# Reading a minibinder interface on an anti-sigma factor antagonist

The starting design, a helical 92-residue minibinder, rests helices 1 and 3 against an anti-sigma factor antagonist from the Bacteroidota/Chlorobiota group, possibly one domain of that protein. All structures and binding changes here are computed, and none is confirmed by measurement.

Target: MSLDTFQIHSQTKDGITVLKLQGELDAQTAVVLEEEFDKLLEKQKFQVITNGQALQYIASAGLGVYMAYIERFRDVGGDIKVTHLSERVQHVFDLLGFTKIIDVLGTDDEATQRFQSTS

Starting design: NEKEELLEELIALAVLFIRLAVYIKRKIKKVGDKDKKKRKKLEKLLKYAIKIYKKILKIIASDDPDSEELEKYIDKYEATIADILEKLAEAQ

Binder Leu16, Leu20, Tyr23 and Leu85 gather around target Met67, while binder Arg19, Arg26, Lys27 and Lys30 reach acidic target side chains. Each step makes substitutions in the incumbent, the best binder so far, and is judged against it.

## Step 1

What do p.Glu78Val and p.Leu85Gln do in helix 3?

Prediction: The variant falls far behind, with no reliable pose. Glu78 lies against target Leu96, and Leu85 against target Met67, Gly97, Phe98 and Ile101. Polar glutamine probably suits that greasy patch poorly, though valine may also contribute.

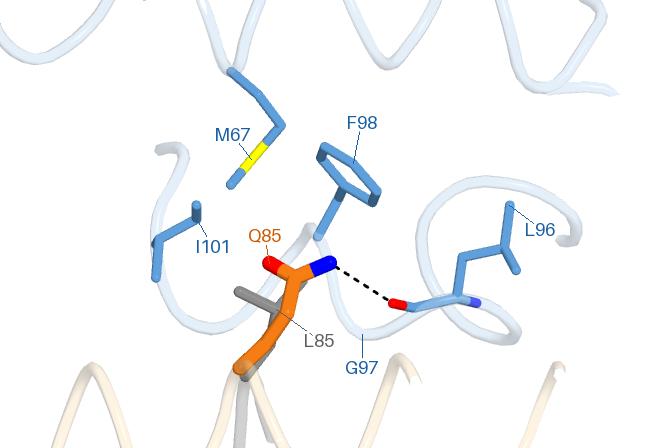
Binder p.Leu85Gln near target Met67, Phe98 and Ile101, with the old side chain gray, the new one orange and target residues blue. Throughout, dashed lines are the polar contacts of just the one model drawn; the description keeps to bonds found in a majority of the models.

## Step 2

How do p.Glu9Ile, p.Leu16Met and p.Tyr23Asn fare in helix 1?

Prediction: Predicted binding is greatly reduced, and placement becomes uncertain. Isoleucine cannot make Glu9's hydrogen bond to target Ser60, and asparagine lacks the ring that covers target Met67, Ile70, Glu71 and Ile101. Either could matter, as could methionine.

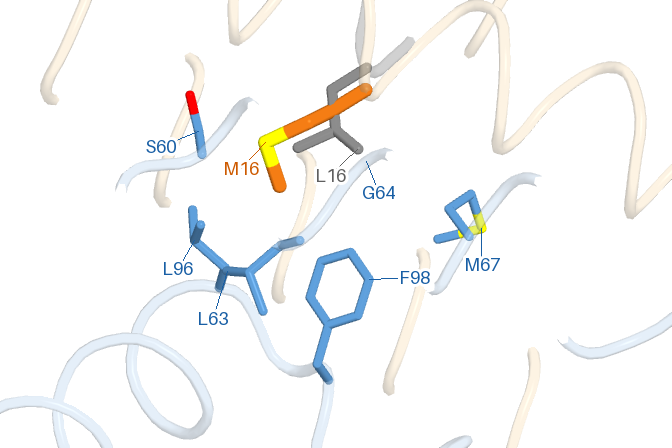
p.Leu16Met, overlaid on the earlier pose, near target Met67 and Phe98.

## Step 3

What follows from p.Leu16Phe, p.Arg19Leu and p.Ala89Leu?

Prediction: This combination comes out far behind. Phe16 and Leu89 touch more of the target, but Leu19 gives up arginine's salt bridge to target Glu34 and hydrogen bond to the target Gly64 backbone. Added packing apparently cannot compensate.

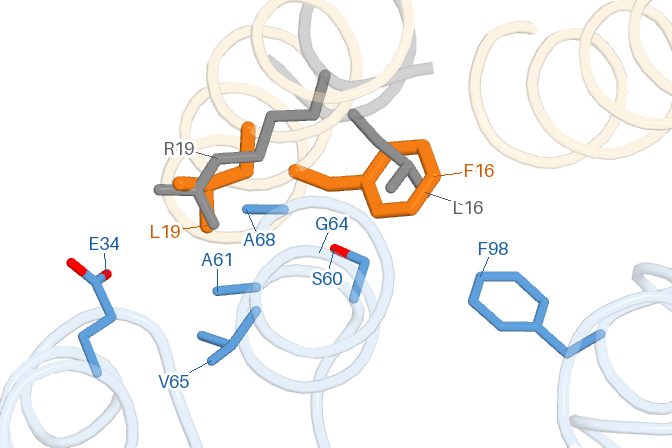
p.Leu16Phe and p.Arg19Leu with target Glu34, Gly64 and Phe98.

## Step 4

What about p.Ala12Met, p.Tyr23Ile and p.Leu85His?

Prediction: Predicted binding drops sharply, without a trustworthy pose. Methionine adds bulk where Ala12 grazes target Ser60 and Ala61, isoleucine removes Tyr23's ring, and histidine brings polarity to the hydrophobic patch. Their effects cannot be separated.

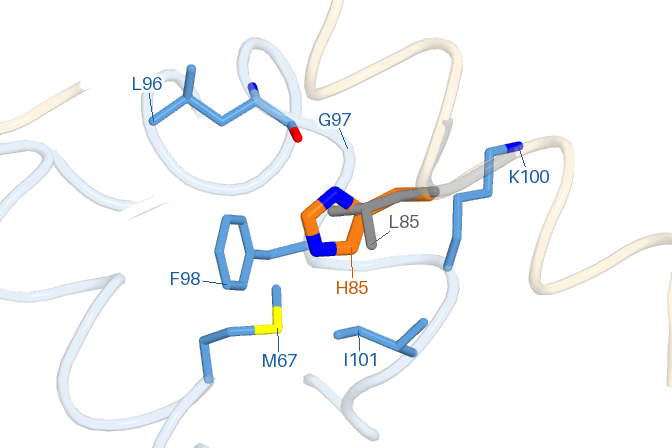
p.Leu85His, superimposed on the earlier pose, near target Met67 and Phe98.

## Step 5

How do p.Glu4Ala, p.Lys34Arg and p.Glu78Gln compare?

Prediction: Predicted binding is improved, and all three carry forward in the new incumbent. Binder positions 4 and 34 make no lasting contact. Gln78 still meets target Leu96, perhaps more comfortably without a charge, and binder Glu8 now touches target Ala27. No substitution earns sole credit.

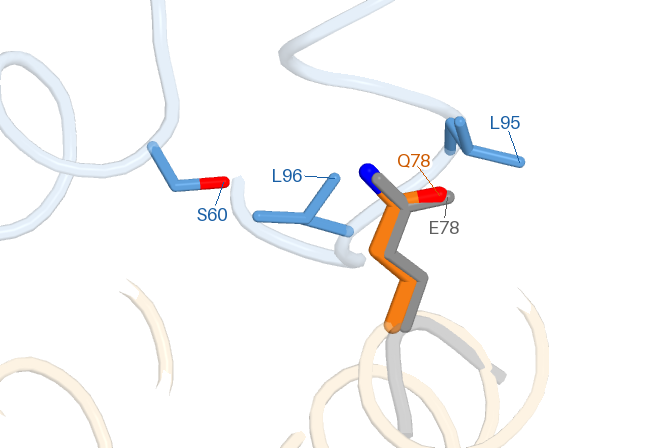
p.Glu78Gln beside target Leu95 and Leu96.

## Step 6

What happens with p.Ala12Ile, p.Arg19Met and p.Leu85Pro?

Prediction: The design trails badly, and no dependable pose emerges. Methionine cannot form Arg19's salt bridge, proline probably distorts helix 3, and isoleucine may crowd target Ala61.

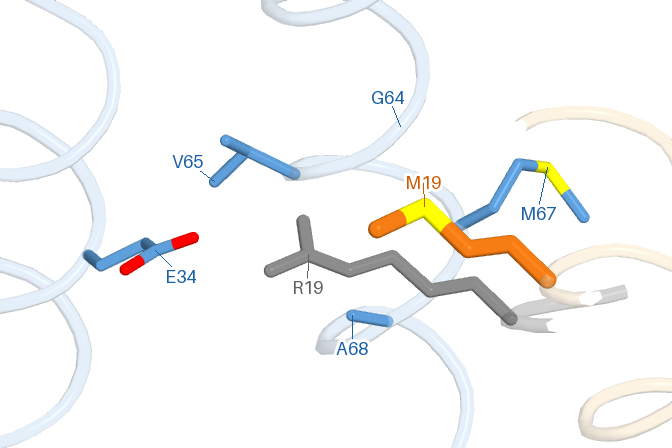
p.Arg19Met near target Glu34 and Gly64.

## Step 7

Where do p.Arg19Gln and p.Ala89Arg leave the design?

Prediction: It comes out behind. Gln19 still touches target Gly64 and Met67 but loses arginine's polar bonds. Arg89 settles against target Lys100, where like charges may add a cost.

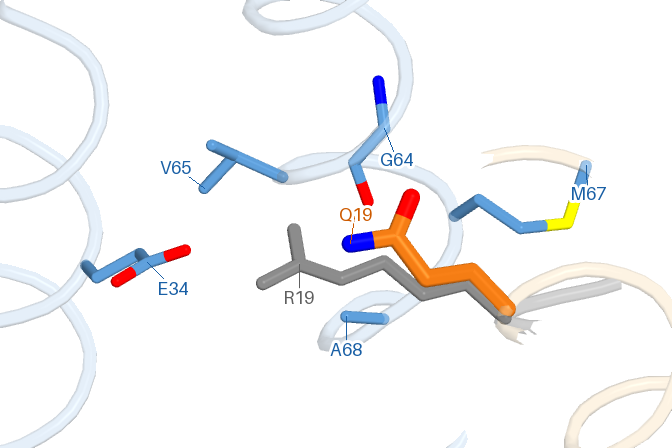
p.Arg19Gln with target Glu34, Gly64 and Met67.

## Step 8

What is the effect of p.Glu9Asp and p.Lys30Ala in helix 1?

Prediction: Predicted binding is much reduced. The shorter Asp9 only brushes target Ser60, losing the hydrogen bond, and Ala30 abandons the salt bridges to target Glu71 and Asp75. Both ends of the helix plausibly lose their hold.

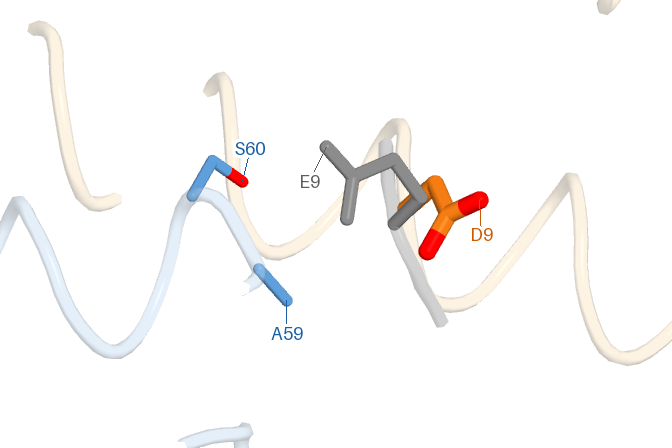
p.Glu9Asp beside target Ala59 and Ser60.

## Step 9

How do p.Leu20Met and p.Lys27Arg perform?

Prediction: The pair comes out ahead and joins the incumbent. Met20, like leucine, packs against target Met67. Arg27 stays against target Glu71 but lacks lysine's salt bridge. Binder Leu16 gains contact with target Ser60, and binder Ala89 with target Lys100. A subtly better fit is possible, but the contacts give no clear explanation.

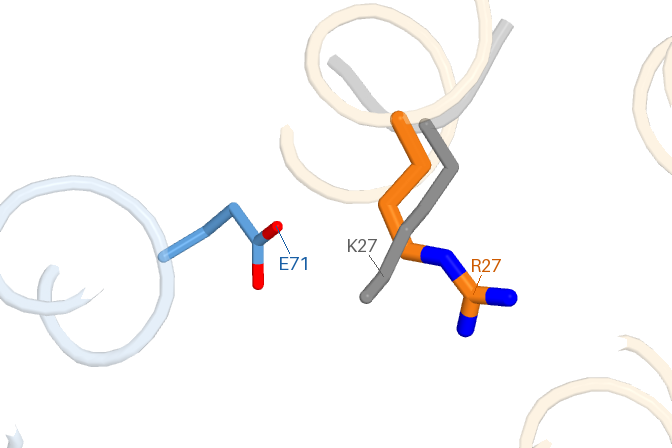
p.Lys27Arg beside target Glu71.

## Step 10

What comes of p.Ala12Gln with p.Gln92Asn?

Prediction: Predicted binding is reduced. Where alanine rests on target Ala61, Gln12 reaches farther and hydrogen-bonds to the target Ala27 backbone. However, binder Glu9 and Arg19 lose their hydrogen bonds to target Ser60 and Gly64. Binder position 92 stays clear of the interface.

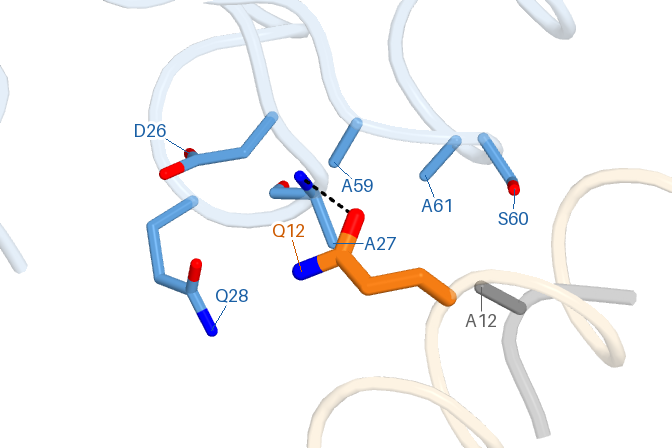
p.Ala12Gln near target Ala27, Ala59 and Ala61.

## Step 11

What do p.Leu13Val, p.Leu16Phe and p.Arg19Lys bring?

Prediction: They bring a large predicted loss. Lys19 keeps the salt bridge to target Glu34 but not the hydrogen bond to target Gly64, suggesting that charge alone is insufficient. Phe16, spreading onto target Leu63, Gly64 and Met67, could also be responsible. Val13, like leucine, scarcely reaches target Ser60.

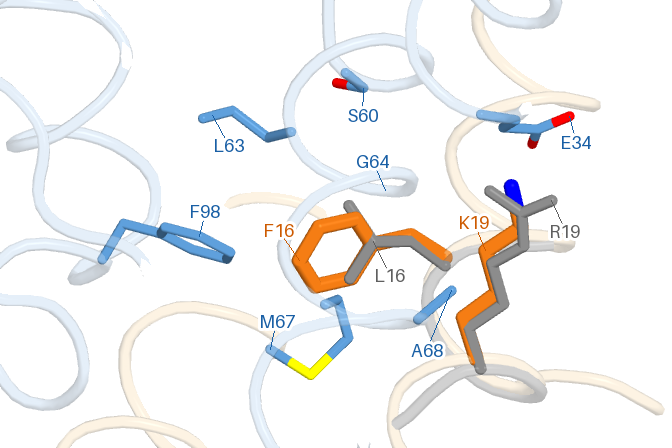
p.Arg19Lys and p.Leu16Phe with target Glu34, Gly64 and Phe98.

## Step 12

How does p.Ala12Gln fare alongside p.Glu86Asp?

Prediction: The incumbent stays ahead. Asp86 gains a salt bridge to target Lys100, and Gln12 again bonds to target Ala27. Yet binder Glu8, Glu9 and Arg19 lose hydrogen bonds to target Gln28, Ser60 and Gly64, respectively.

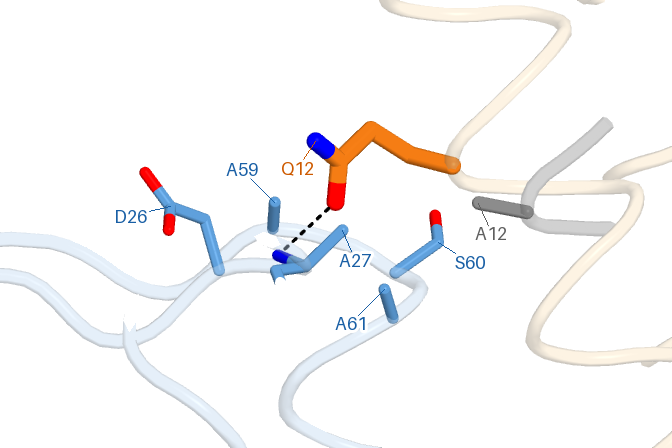
p.Ala12Gln with target Ala27, Ser60 and Ala61.

## Step 13

And p.Ala12Gln with p.Glu68Ala?

Prediction: This pairing also falls behind. Binder position 68 has no stable target contact. Gln12 bonds to the backbone of target Ala27 and Ala61, while binder Arg19 leaves target Met67. Three setbacks with different partners implicate Gln12, whose bulk may shift helix 1.

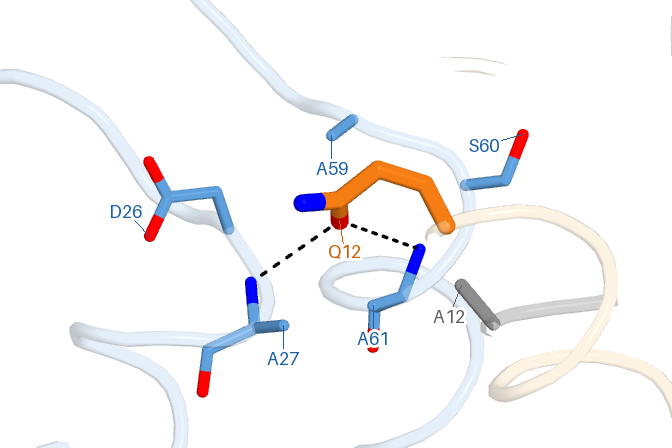
p.Ala12Gln among target Asp26, Ala27 and Ala61.

## Step 14

What results from p.Leu13Gln, p.Arg19Thr and p.Lys30Arg?

Prediction: Predicted binding is severely reduced, leaving the pose unresolved. Leu13 hardly touches the target, and Arg30 preserves a positive charge. Short, neutral Thr19 is therefore the likeliest cause, though it is not tested alone.

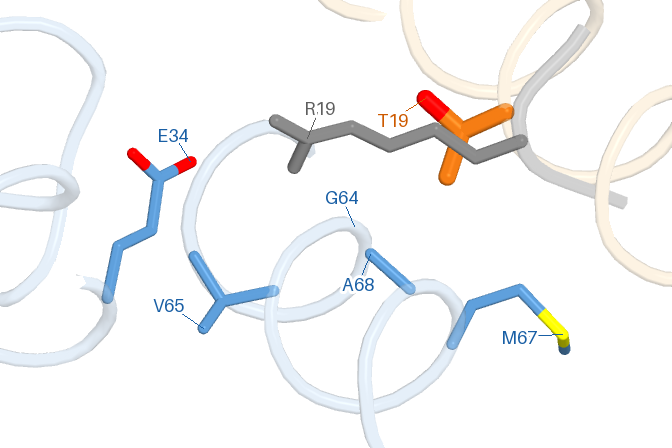
p.Arg19Thr near target Glu34 and Ala68.

## Step 15

How do p.Tyr23Phe, p.Gln78Ser and p.Ile81Phe turn out?

Prediction: They come out behind. Phe23 retains tyrosine's packing and adds target Ile101, while Phe81 extends from target Leu96 to Met67 and Phe98. But Ser78 only skims target Leu96, and binder Leu16 and Met20 lose target Phe98 and Met67, respectively. The ring at 81 may displace these neighbors.

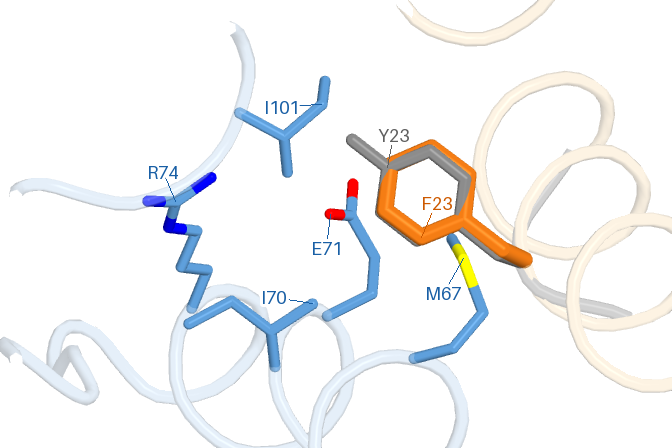
p.Tyr23Phe with target Met67, Ile70 and Ile101.

## Step 16

What changes with p.Lys30Leu, p.Ala82Arg and p.Leu85Phe?

Prediction: Predicted binding falls steeply. Leu30 forfeits the salt bridges to target Glu71 and Asp75, echoing step 8. Arg82 puts a charge against target Leu96. Phe85 keeps leucine's contacts and adds target Lys100, but binder Met20 leaves target Met67, possibly through crowding.

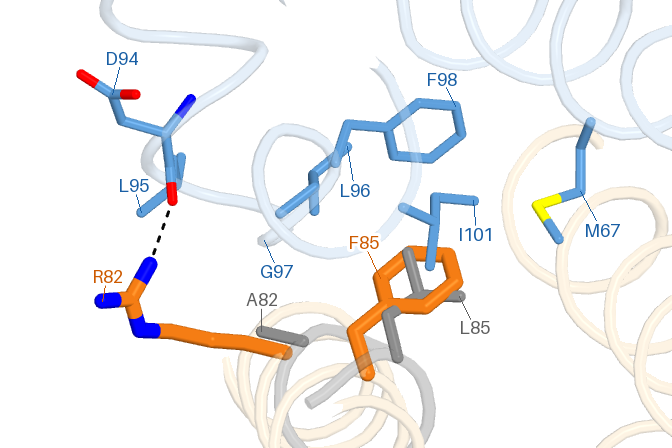
p.Leu85Phe and p.Ala82Arg near target Leu96 and Phe98.

## Step 17

What is expected of p.Glu8Val, p.Leu16Ile and p.Arg19Gly?

Prediction: The variant lands far behind. Val8 drops the hydrogen bond to target Gln28, while Ile16 keeps target Ser60 and Phe98. Gly19 loses arginine's polar bonds and nearly all its packing, and may also weaken the helix.

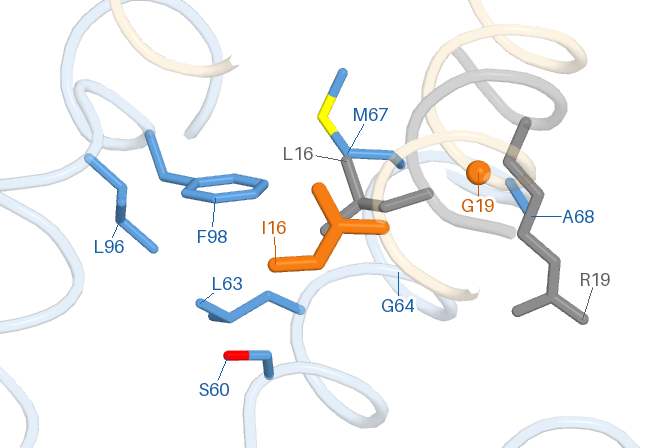
p.Leu16Ile and p.Arg19Gly with target Gly64, Met67 and Phe98.

## Step 18

How do p.Arg26Lys, p.Gln78Met and p.Ile81Met measure up?

Prediction: Predicted binding is strongly reduced. Lys26 loses arginine's salt bridge to target Asp75 and its packing on target Glu71 and Arg72, perhaps for lack of reach. Both methionines still touch target Leu96, but binder Leu85 slips off target Met67.

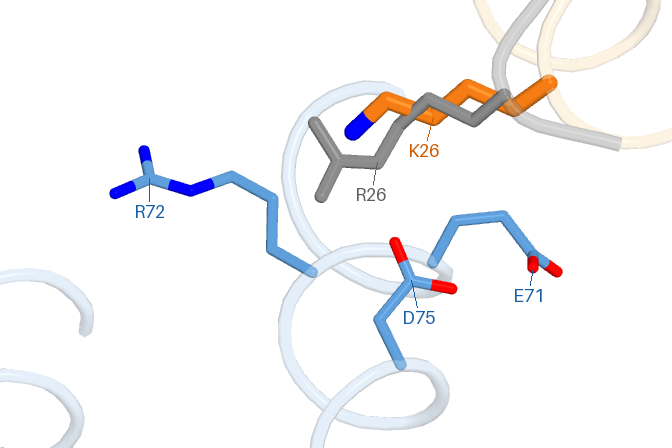
p.Arg26Lys near target Glu71, Arg72 and Asp75.

## The best design and what the target wants

The step 9 design is best overall, with a confidently modelled interface and better predicted binding than the start. It carries p.Glu4Ala, p.Leu20Met, p.Lys27Arg, p.Lys34Arg and p.Glu78Gln.

Final design: NEKAELLEELIALAVLFIRMAVYIKRRIKKVGDRDKKKRKKLEKLLKYAIKIYKKILKIIASDDPDSEELEKYIDKYQATIADILEKLAEAQ

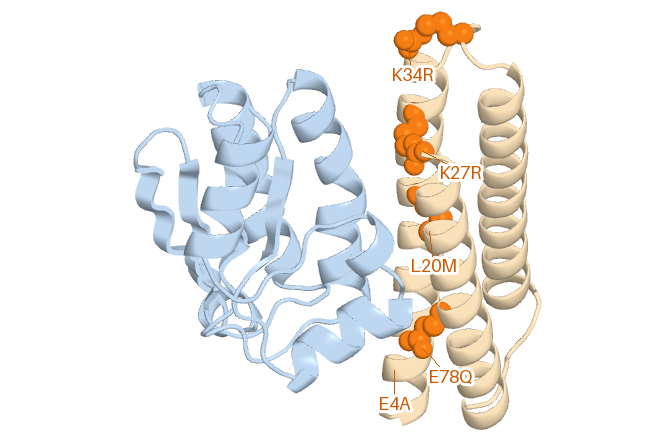
The whole final complex, with the target pale blue, the binder pale orange and side chains differing from the start as orange spheres.

Because substitutions come in groups, preferences at single positions are inferences. The predictions favor a hydrophobic center, with binder Leu16, Met20, Tyr23 and Leu85 covering target Met67, Ile70, Phe98 and Ile101. Binder Gln78, Ile81 and Ala82 supply neutral packing against target Leu96.

Around that center, they favor long polar side chains. Binder Arg19 engages both target Glu34 and the Gly64 backbone, and every variant replacing it falls behind. Binder Arg26, Arg27 and Lys30 face the acidic patch of target Glu71 and Asp75, while binder Glu8 and Glu9 hydrogen-bond to target Gln28 and Ser60.

The predictions argue against enlarging binder Ala12, putting polar residues or proline at 85, removing the charge at 30, or trading established polar bonds for extra packing.